# Editing a minibinder against a rhodanese domain

The target is a rhodanese domain-containing protein from Erysipelotrichaceae.

Target sequence: MLDEQPLIIDVRQPDEFAHGHIPGAINVPLTDIVELTLEDEAILVCQTGRQSFAAKLILDDKGFRTKRMVNGMLQWEGPLE

Starting minibinder: NNYVSLNLRITIKGVTITISVPGKKEKGESLRKALIKLLIKAIEEVKKYPKKEQNKILDKVADKIEEMMKKYGVEPPQ

Predicted starting complex, target first:
């Protein structure tokens, strides 16, 4: 199956992710972000935008292409998984 | 000589995390790189705390890093 959806990385802690996340998102907590490598652009999400700011800073420094949801899950109006 | 000390100090429930990283503007190491080192060190330190405390500490780390970027004129990510 081809996955043509944007890669969404949820940097919240696993318990937050389990309680509801954007469909298809992958959980990579901020505490694990240093180890992450990306092949394609990713959209970074956290609850309010604060931790995804930190994640983007680290990933951009490693040369990866990222965007983030500025207000995090607070701005998400779609379904949850 | 443009050396600065980048200091992160976060206190939660009477416990204080203090991390310092030197930054050099003139030696090819940018203040941005120094702030990223500080952030990474802070994340490593946060892992030593109970999982239920980590979110509050990480929020404060992110806030402080952004504050220091503004203080030292370093462009934040979009």
């Amino acid at each position: 199956m081809l996955d043509e959806q944007p890669l969404i990385i949820d940097v919240r802690q696993p318990d937050e992710f389990a309680h509801g996340h954007i469909p298809g998102a992958i959980n990579v907590p901020l505490t694990d972000i240093v180890e992450l490598t990306l092949e394609d652009e990713a959209i970074l999400v956290c609850q309010t935008g604060r931790q995804s700011f930190a994640a983007k800073l680290i990933l951009d420094d490693k040369g990866f292409r990222t965007k983030r949801m500025v207000n995090g899950m607070l701005q998400w109006e779609g379904p949850l998984e | 000589n443009n050396y600065v000390s980048l200091n992160l100090r976060i206190t939660i429930k009477g416990v204080t995390i203090t991390i310092s990283v030197p930054g050099k503007k003139e030696k090819g190491e940018s203040l941005r790189k120094a702030l990223i080192k500080l952030l990474i060190k802070a994340i490593e330190e946060v892992k030593k705390y109970p999982k239920k405390e980590q979110n509050k500490i990480l929020d404060k780390v992110a806030d402080k890093i952004e504050e220091m970027m503004k203080k030292y004129g370093v462009e934040p990510p979009q």

All structures and binding effects here come from computation, not measurement.

## 1. Positions 36, 54 and 76

The first mutant changes the binder's isoleucine 36 to methionine, glutamine 54 to asparagine and proline 76 to asparagine. In the starting design, our reference, Ile36 lies against the target's Leu57 and Asp61, Gln54 hydrogen-bonds to its Gln13, and Pro76 rests on its Phe53.

Computed binding goes down. Met36 adds the target's Ile58, but the shorter Asn54 loses its partner and Asn76 only grazes Phe53. Those losses may outweigh the gain.

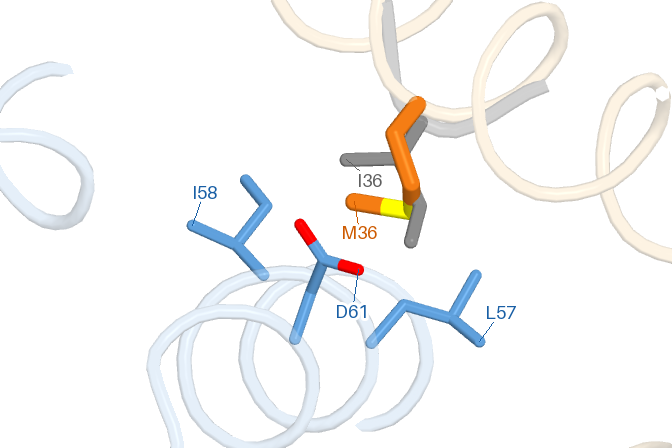
Isoleucine 36 to methionine beside the target's Leu57, Ile58 and Asp61, with the old side chain gray, the new one orange and target residues blue. The close-ups each come from a single predicted structure, whose polar contacts are dashed; the text follows the consensus of the predictions, so the two can differ.

## 2. Positions 40 and 54

Isoleucine 40, which touches the target's Val34 and Ile58, changes to glutamate. Glutamine 54, the partner of the target's Gln13, changes to tyrosine.

The mutant scores level with the reference. Glu40 keeps both contacts, probably through its carbon stem, while Tyr54 leans on the target's Gln13 and Thr31. Packing may be standing in for the hydrogen bond.

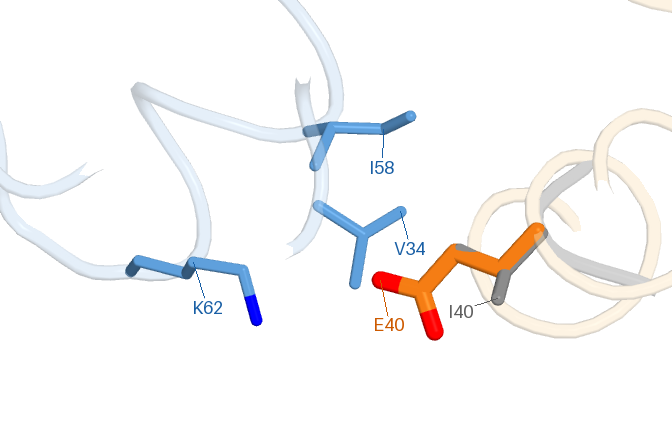
Isoleucine 40 to glutamate, with the target's Val34, Ile58 and Lys62.

## 3. Positions 39, 43 and 78

The edits are leucine 39 to methionine, isoleucine 43 to threonine and glutamine 78 to lysine. Leu39 covers the target's Ala54, Leu57 and Ile58, Ile43 meets its Leu30 and Thr31, and Gln78 has a backbone hydrogen bond with its Arg68.

This one scores below the reference. Met39 lets go of Leu57, the smaller Thr43 hardly reaches its neighbors, and Lys78 lacks the Arg68 bond. Thinner hydrophobic packing is a plausible cause.

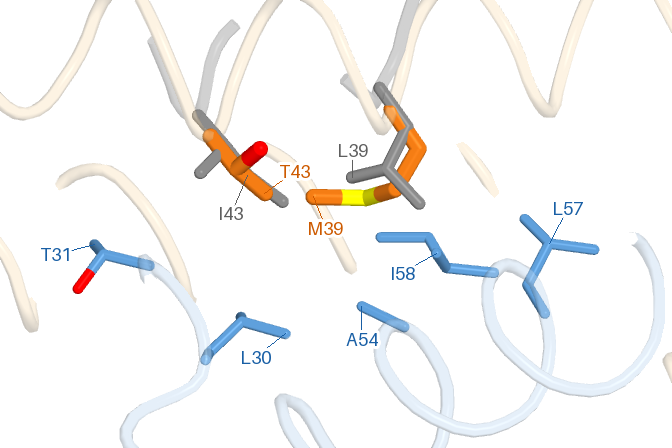
Leucine 39 to methionine and isoleucine 43 to threonine, with the target's Leu30, Thr31, Ala54, Leu57 and Ile58.

## 4. Positions 36 and 66

Isoleucine 36, on the target's Leu57 and Asp61, becomes tyrosine. Glutamate 66, on the target's Phe53, becomes aspartate.

Computed binding falls. Tyr36 trades Leu57 for Ile58, and Asp66 still touches Phe53. The bulky ring or the shorter acid may fit less well, but the contacts don't settle which.

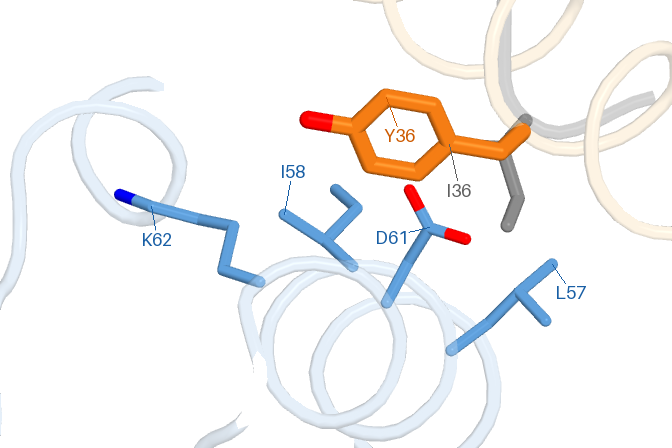
Isoleucine 36 to tyrosine, with the target's Leu57, Ile58, Asp61 and Lys62.

## 5. Positions 32 and 36

Here arginine 32 changes to aspartate and isoleucine 36 to threonine. Arg32 only brushes the target's Leu57, whereas Ile36 sits against it and Asp61.

Computed binding holds steady. Asp32 has no lasting contact, and Thr36 touches the target's Ile58 and Asp61. Position 36 apparently tolerates a small branched residue, even without Leu57.

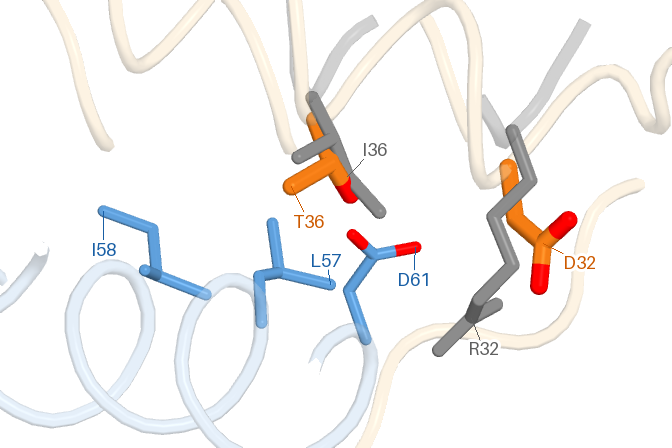
Isoleucine 36 to threonine and arginine 32 to aspartate, with the target's Leu57, Ile58 and Asp61.

## 6. Positions 63, 65 and 78

This mutant takes aspartate 63 to glutamine, isoleucine 65 to phenylalanine and glutamine 78 to leucine. Asp63 forms a salt bridge with the target's Arg50, Ile65 skims its Leu57, and Gln78 has the backbone bond with its Arg68.

The result is a drop in computed binding. Phe65 settles on Leu57, and the backbone bond of Leu78 moves to the target's Lys56. Gln63 touches Arg50 but cannot balance its charge, which may be the main cost.

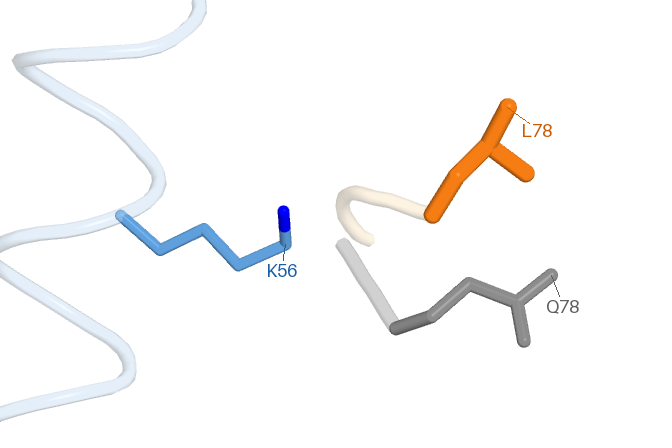
Glutamine 78 to leucine, with the target's Lys56.

## 7. Positions 33, 55 and 65

Lysine 33 becomes arginine, asparagine 55 becomes serine and isoleucine 65 becomes leucine. Lys33 pairs with the target's Asp61, Asn55 hydrogen-bonds to its Glu16 and Gln51, and Ile65 just reaches its Leu57.

The mutant and the reference score about alike. Arg33 keeps the salt bridge, Ser55 keeps both partners, and Leu65 packs more fully on Leu57. Each edit preserves the old chemistry, which likely explains the tie.

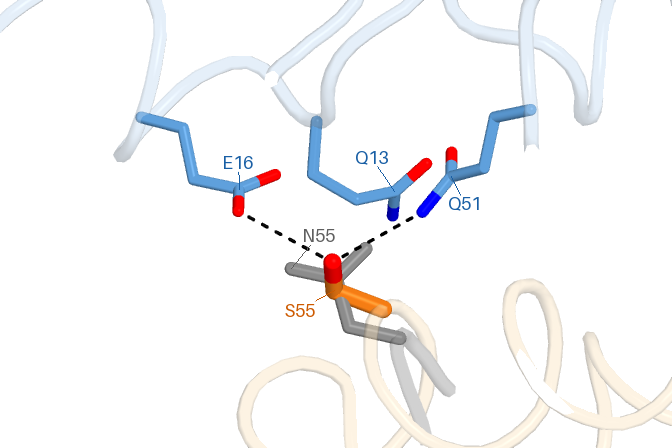
Asparagine 55 to serine, with the target's Gln13, Glu16 and Gln51.

## 8. Positions 60, 66 and 77

The edits are lysine 60 to glutamate, glutamate 66 to arginine and proline 77 to isoleucine. Lys60 grazes the target's Arg50, Glu66 rests on its Phe53, and Pro77 touches its Phe53, Lys56 and Leu57.

Computed binding goes up, and this mutant becomes the reference, with all three edits carried forward. The contacts hardly explain it: Ile77 only brushes Lys56, the binder's Gln78 loses its backbone bond, and Arg66 sits near the target's like-charged Arg68. Glu60 may suit the positive Arg50, or Arg66 may lie favorably on the Phe53 ring, but neither is tested alone.

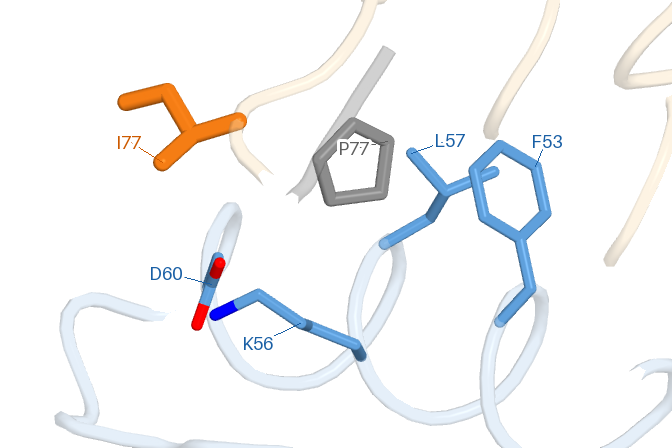
Proline 77 to isoleucine, with the target's Phe53, Lys56, Leu57 and Asp60.

## 9. Positions 33 and 39

Lysine 33, paired with the target's Asp61, changes to glutamate. Leucine 39, over the target's Ala54, Leu57 and Ile58, changes to phenylalanine.

There is no real change in computed binding. Glu33 loses the salt bridge and Phe39 keeps only Leu57. Meanwhile the binder's Glu60 forms a salt bridge with the target's Arg50, which may compensate.

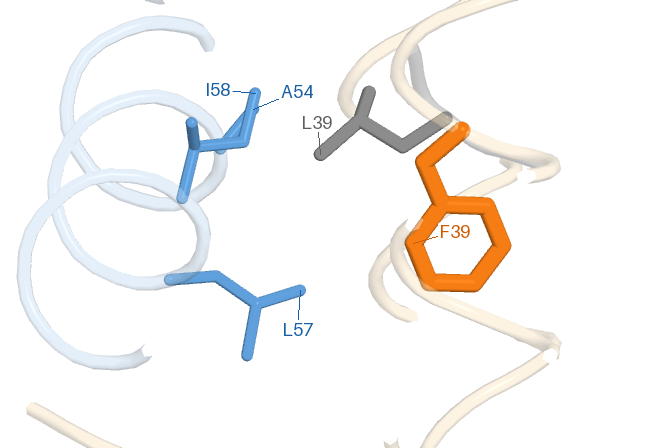
Leucine 39 to phenylalanine, with the target's Ala54, Leu57 and Ile58.

## 10. Positions 40, 54 and 63

Next come isoleucine 40 to glutamine, glutamine 54 to alanine and aspartate 63 to alanine. On the target, Ile40 touches Val34 and Ile58, Gln54 bonds to Gln13, and Asp63 pairs with Arg50.

The mutant scores below the reference. Gln40 slips off Val34 and Ala54 makes no steady contact. Arg50 loses its salt bridges to both position 63 and the binder's Asp59, and leaving that charge unpaired is probably costly.

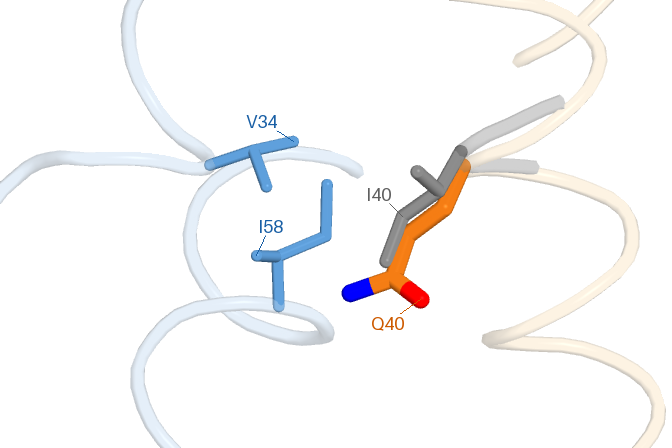
Isoleucine 40 to glutamine, with the target's Val34 and Ile58.

## 11. Positions 62 and 66

Alanine 62, lightly touching the target's Arg50, Gln51 and Ala54, becomes methionine. Arginine 66, on the target's Phe53, becomes isoleucine.

Computed binding goes down, although Met62 presses against the target's Arg50, Phe53 and Ala54, and Ile66 keeps Phe53. More contact need not mean a better fit: methionine may crowd the site, or arginine may suit the aromatic ring better.

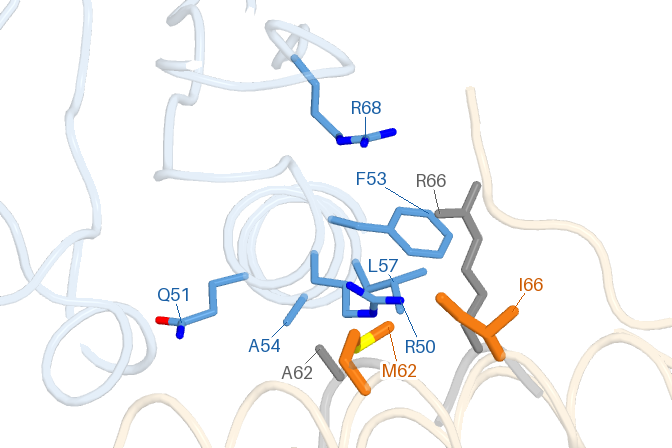
Alanine 62 to methionine and arginine 66 to isoleucine, with the target's Arg50, Gln51, Phe53, Ala54, Leu57 and Arg68.

## 12. Positions 33 and 55

This mutant combines lysine 33 to glutamate with asparagine 55 to histidine. Lys33 pairs with the target's Asp61, and Asn55 bonds to its Glu16 and Gln51.

It scores on a par with the reference. Glu33 faces a like charge in Asp61, while His55 rests on Glu16 and keeps a backbone bond with Gln51. The binder's Glu60 again pairs with the target's Arg50. The salt bridge at position 33 looks dispensable, at least with that replacement.

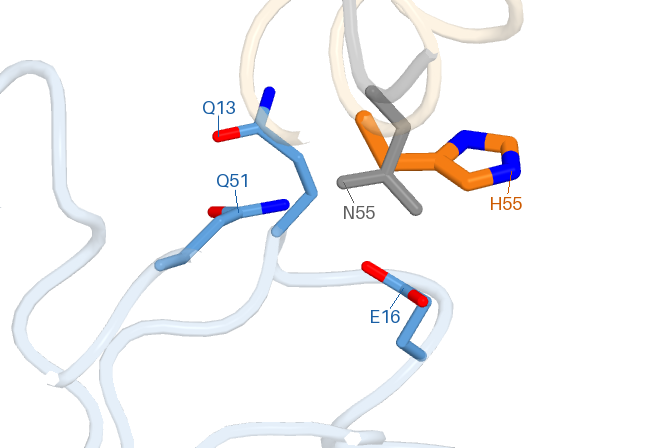
Asparagine 55 to histidine, with the target's Gln13, Glu16 and Gln51.

## 13. Positions 64 and 71

Lysine 64 and lysine 71 each change to glutamate. Both sit on the binder's second helix, without steady target contact.

Computed binding rises, so both edits carry forward into a new reference. Neither glutamate holds a contact with the target, so the interface offers no direct explanation. The added negative charge might steady the lysine-rich binder or favor the target's positive patch around Arg50.

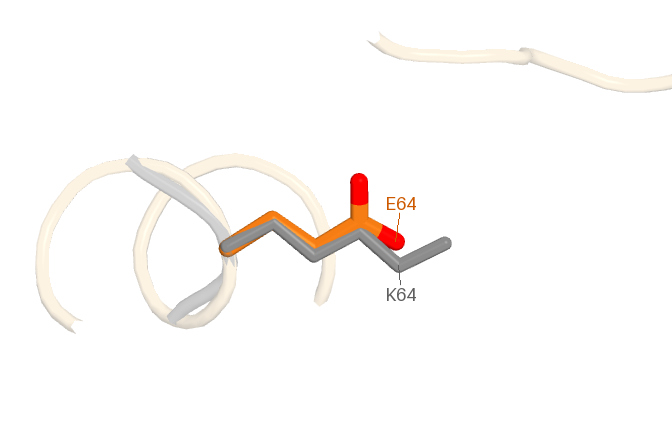
Lysine 64 to glutamate, with no target residue near enough to draw.

## 14. Positions 43, 55 and 59

The edits are isoleucine 43 to glutamine, asparagine 55 to threonine and aspartate 59 to tyrosine. Ile43 meets the target's Leu30 and Thr31, Asn55 bonds to its Glu16 and Gln51, and Asp59 holds both its Arg50 and Gln51.

Computed binding plunges, and the prediction gives no reliable placement for the binder, so new contacts can't be read. Giving up a hydrophobic anchor and a salt bridge together is a likely cause.

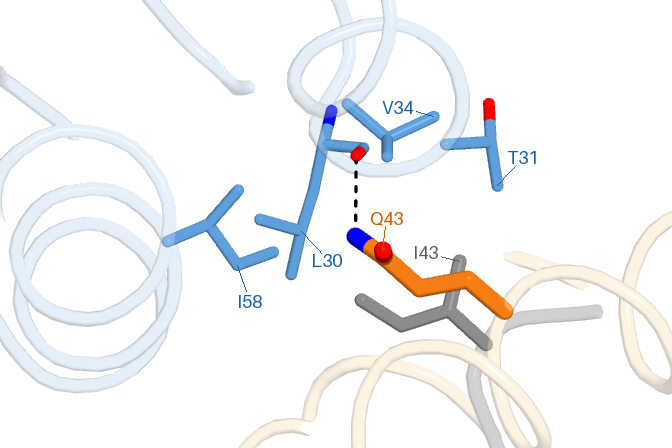
Isoleucine 43 to glutamine, with the target's Leu30, Thr31, Val34 and Ile58.

## 15. Positions 63, 65 and 66

Aspartate 63 becomes serine, isoleucine 65 becomes proline and arginine 66 becomes tryptophan. The old residues respectively pair with the target's Arg50, skim its Leu57 and lie on its Phe53.

The mutant scores far below the reference. Trp66 stays on Phe53, but Ser63 scarcely reaches Arg50. Pro65 also removes a backbone hydrogen bond donor in mid-helix, so a distorted helix may compound the lost salt bridge.

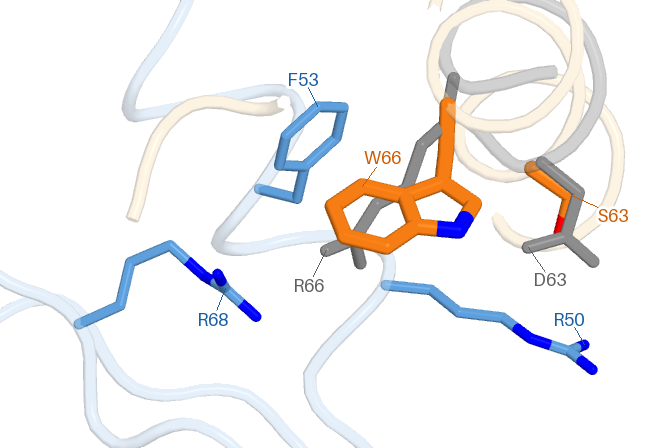
Arginine 66 to tryptophan and aspartate 63 to serine, with the target's Arg50, Phe53 and Arg68.

## 16. Positions 58 and 66

Leucine 58, nestled against the target's Leu30, Thr31 and Gln51, changes to lysine. Arginine 66, on the target's Phe53, changes to methionine.

Computed binding drops steeply. Met66 keeps Phe53 and Lys58 keeps Leu30 and Gln51, but the binder's Ile36 comes away from the target's Leu57 and Ile58. Placing a charge against Leu30 probably unsettles the interface, though losing Arg66 may contribute.

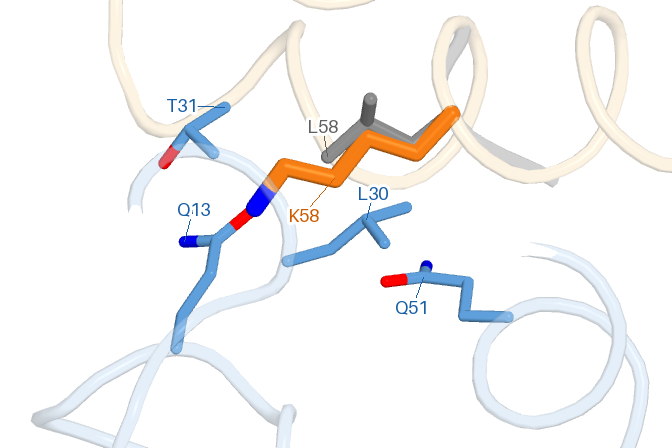
Leucine 58 to lysine, with the target's Gln13, Leu30, Thr31 and Gln51.

## 17. Positions 39, 55 and 75

Here leucine 39 changes to valine, asparagine 55 to glutamate and glutamate 75 to arginine. Leu39 covers the target's Ala54, Leu57 and Ile58, Asn55 bonds to its Glu16 and Gln51, and Glu75 touches its Phe53.

This combination scores well below the reference. The shorter Val39 reaches only Ile58, and Arg75 leaves the interface. Glu55 still bonds to Gln51 but brings its negative charge up against Glu16. Repulsion and lost packing may both matter.

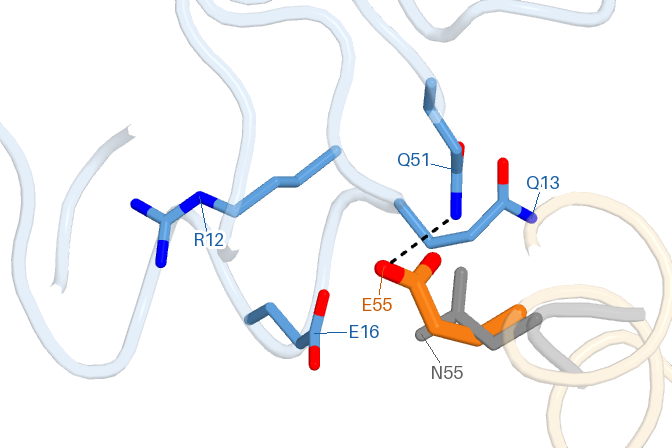
Asparagine 55 to glutamate, with the target's Arg12, Gln13, Glu16 and Gln51.

## 18. Positions 36, 62 and 63

Isoleucine 36 becomes leucine, alanine 62 becomes arginine and aspartate 63 becomes arginine. Ile36 touches the target's Leu57, Ile58 and Asp61, Ala62 grazes its Arg50, Gln51 and Ala54, and Asp63 pairs with Arg50.

Computed binding falls sharply. Leu36 keeps its contacts, but Arg63 loses Arg50 and Arg62 pushes in among the target's Leu30, Gln51, Phe53 and Ala54. The binder's Ile40 also loses its packing, suggesting that the large, charged Arg62 pries the surfaces apart.

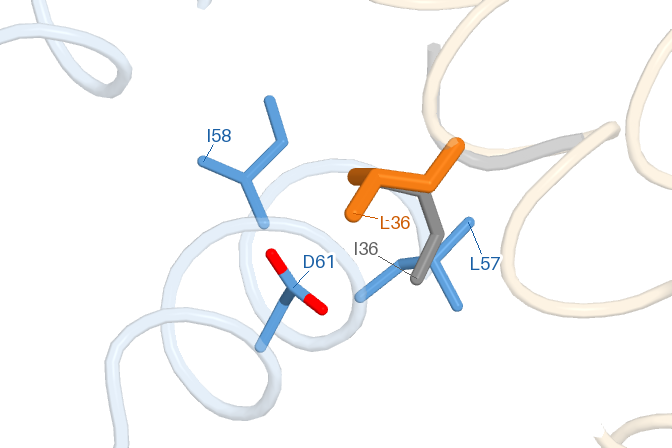
Isoleucine 36 to leucine, with the target's Leu57, Ile58 and Asp61.

## What the predictions favor

The best design is mutant 13, which scores above the start and has a confidently predicted interface. It carries lysine 60 to glutamate, lysine 64 to glutamate, glutamate 66 to arginine, lysine 71 to glutamate and proline 77 to isoleucine.

Final sequence: NNYVSLNLRITIKGVTITISVPGKKEKGESLRKALIKLLIKAIEEVKKYPKKEQNKILDEVADEIREMMKEYGVEPIQ

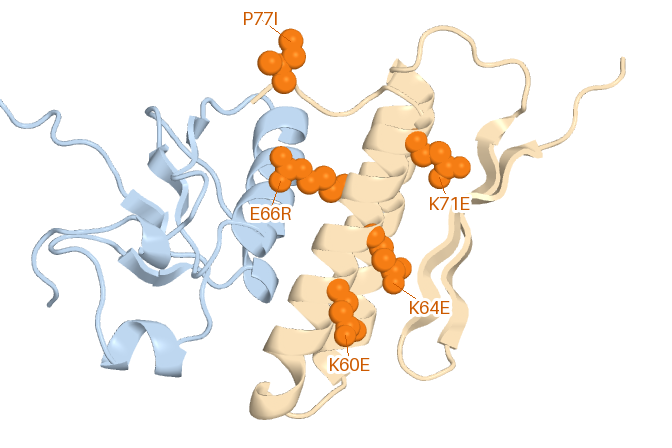
The final complex, with the target pale blue, the binder pale orange and side chains that differ from the start as orange spheres.

Because the edits came in groups, these preferences are inferences. The predictions favor hydrophobic side chains at binder positions 39, 43 and 58, covering the target's Leu30, Thr31, Ala54, Leu57 and Ile58. Positions 36 and 40 extend that patch but accept some polar replacements. Around the target's Phe53, the best design uses Arg66, Met69, Glu75 and Pro76.

The target's Arg50 appears to want acidic partners, supplied by the binder's Asp59 and Asp63: every mutant that replaces either scores lower. Binder position 55 suits a neutral hydrogen-bonding residue facing the target's Glu16 and Gln51, while positions 33 and 54 look more flexible. At the margins and beyond, the predictions favor glutamates at 60, 64 and 71.

They argue against shrinking Leu39 or Ile43, putting a charge at 58, enlarging Ala62, placing an acid at 55 or interrupting the second helix with proline.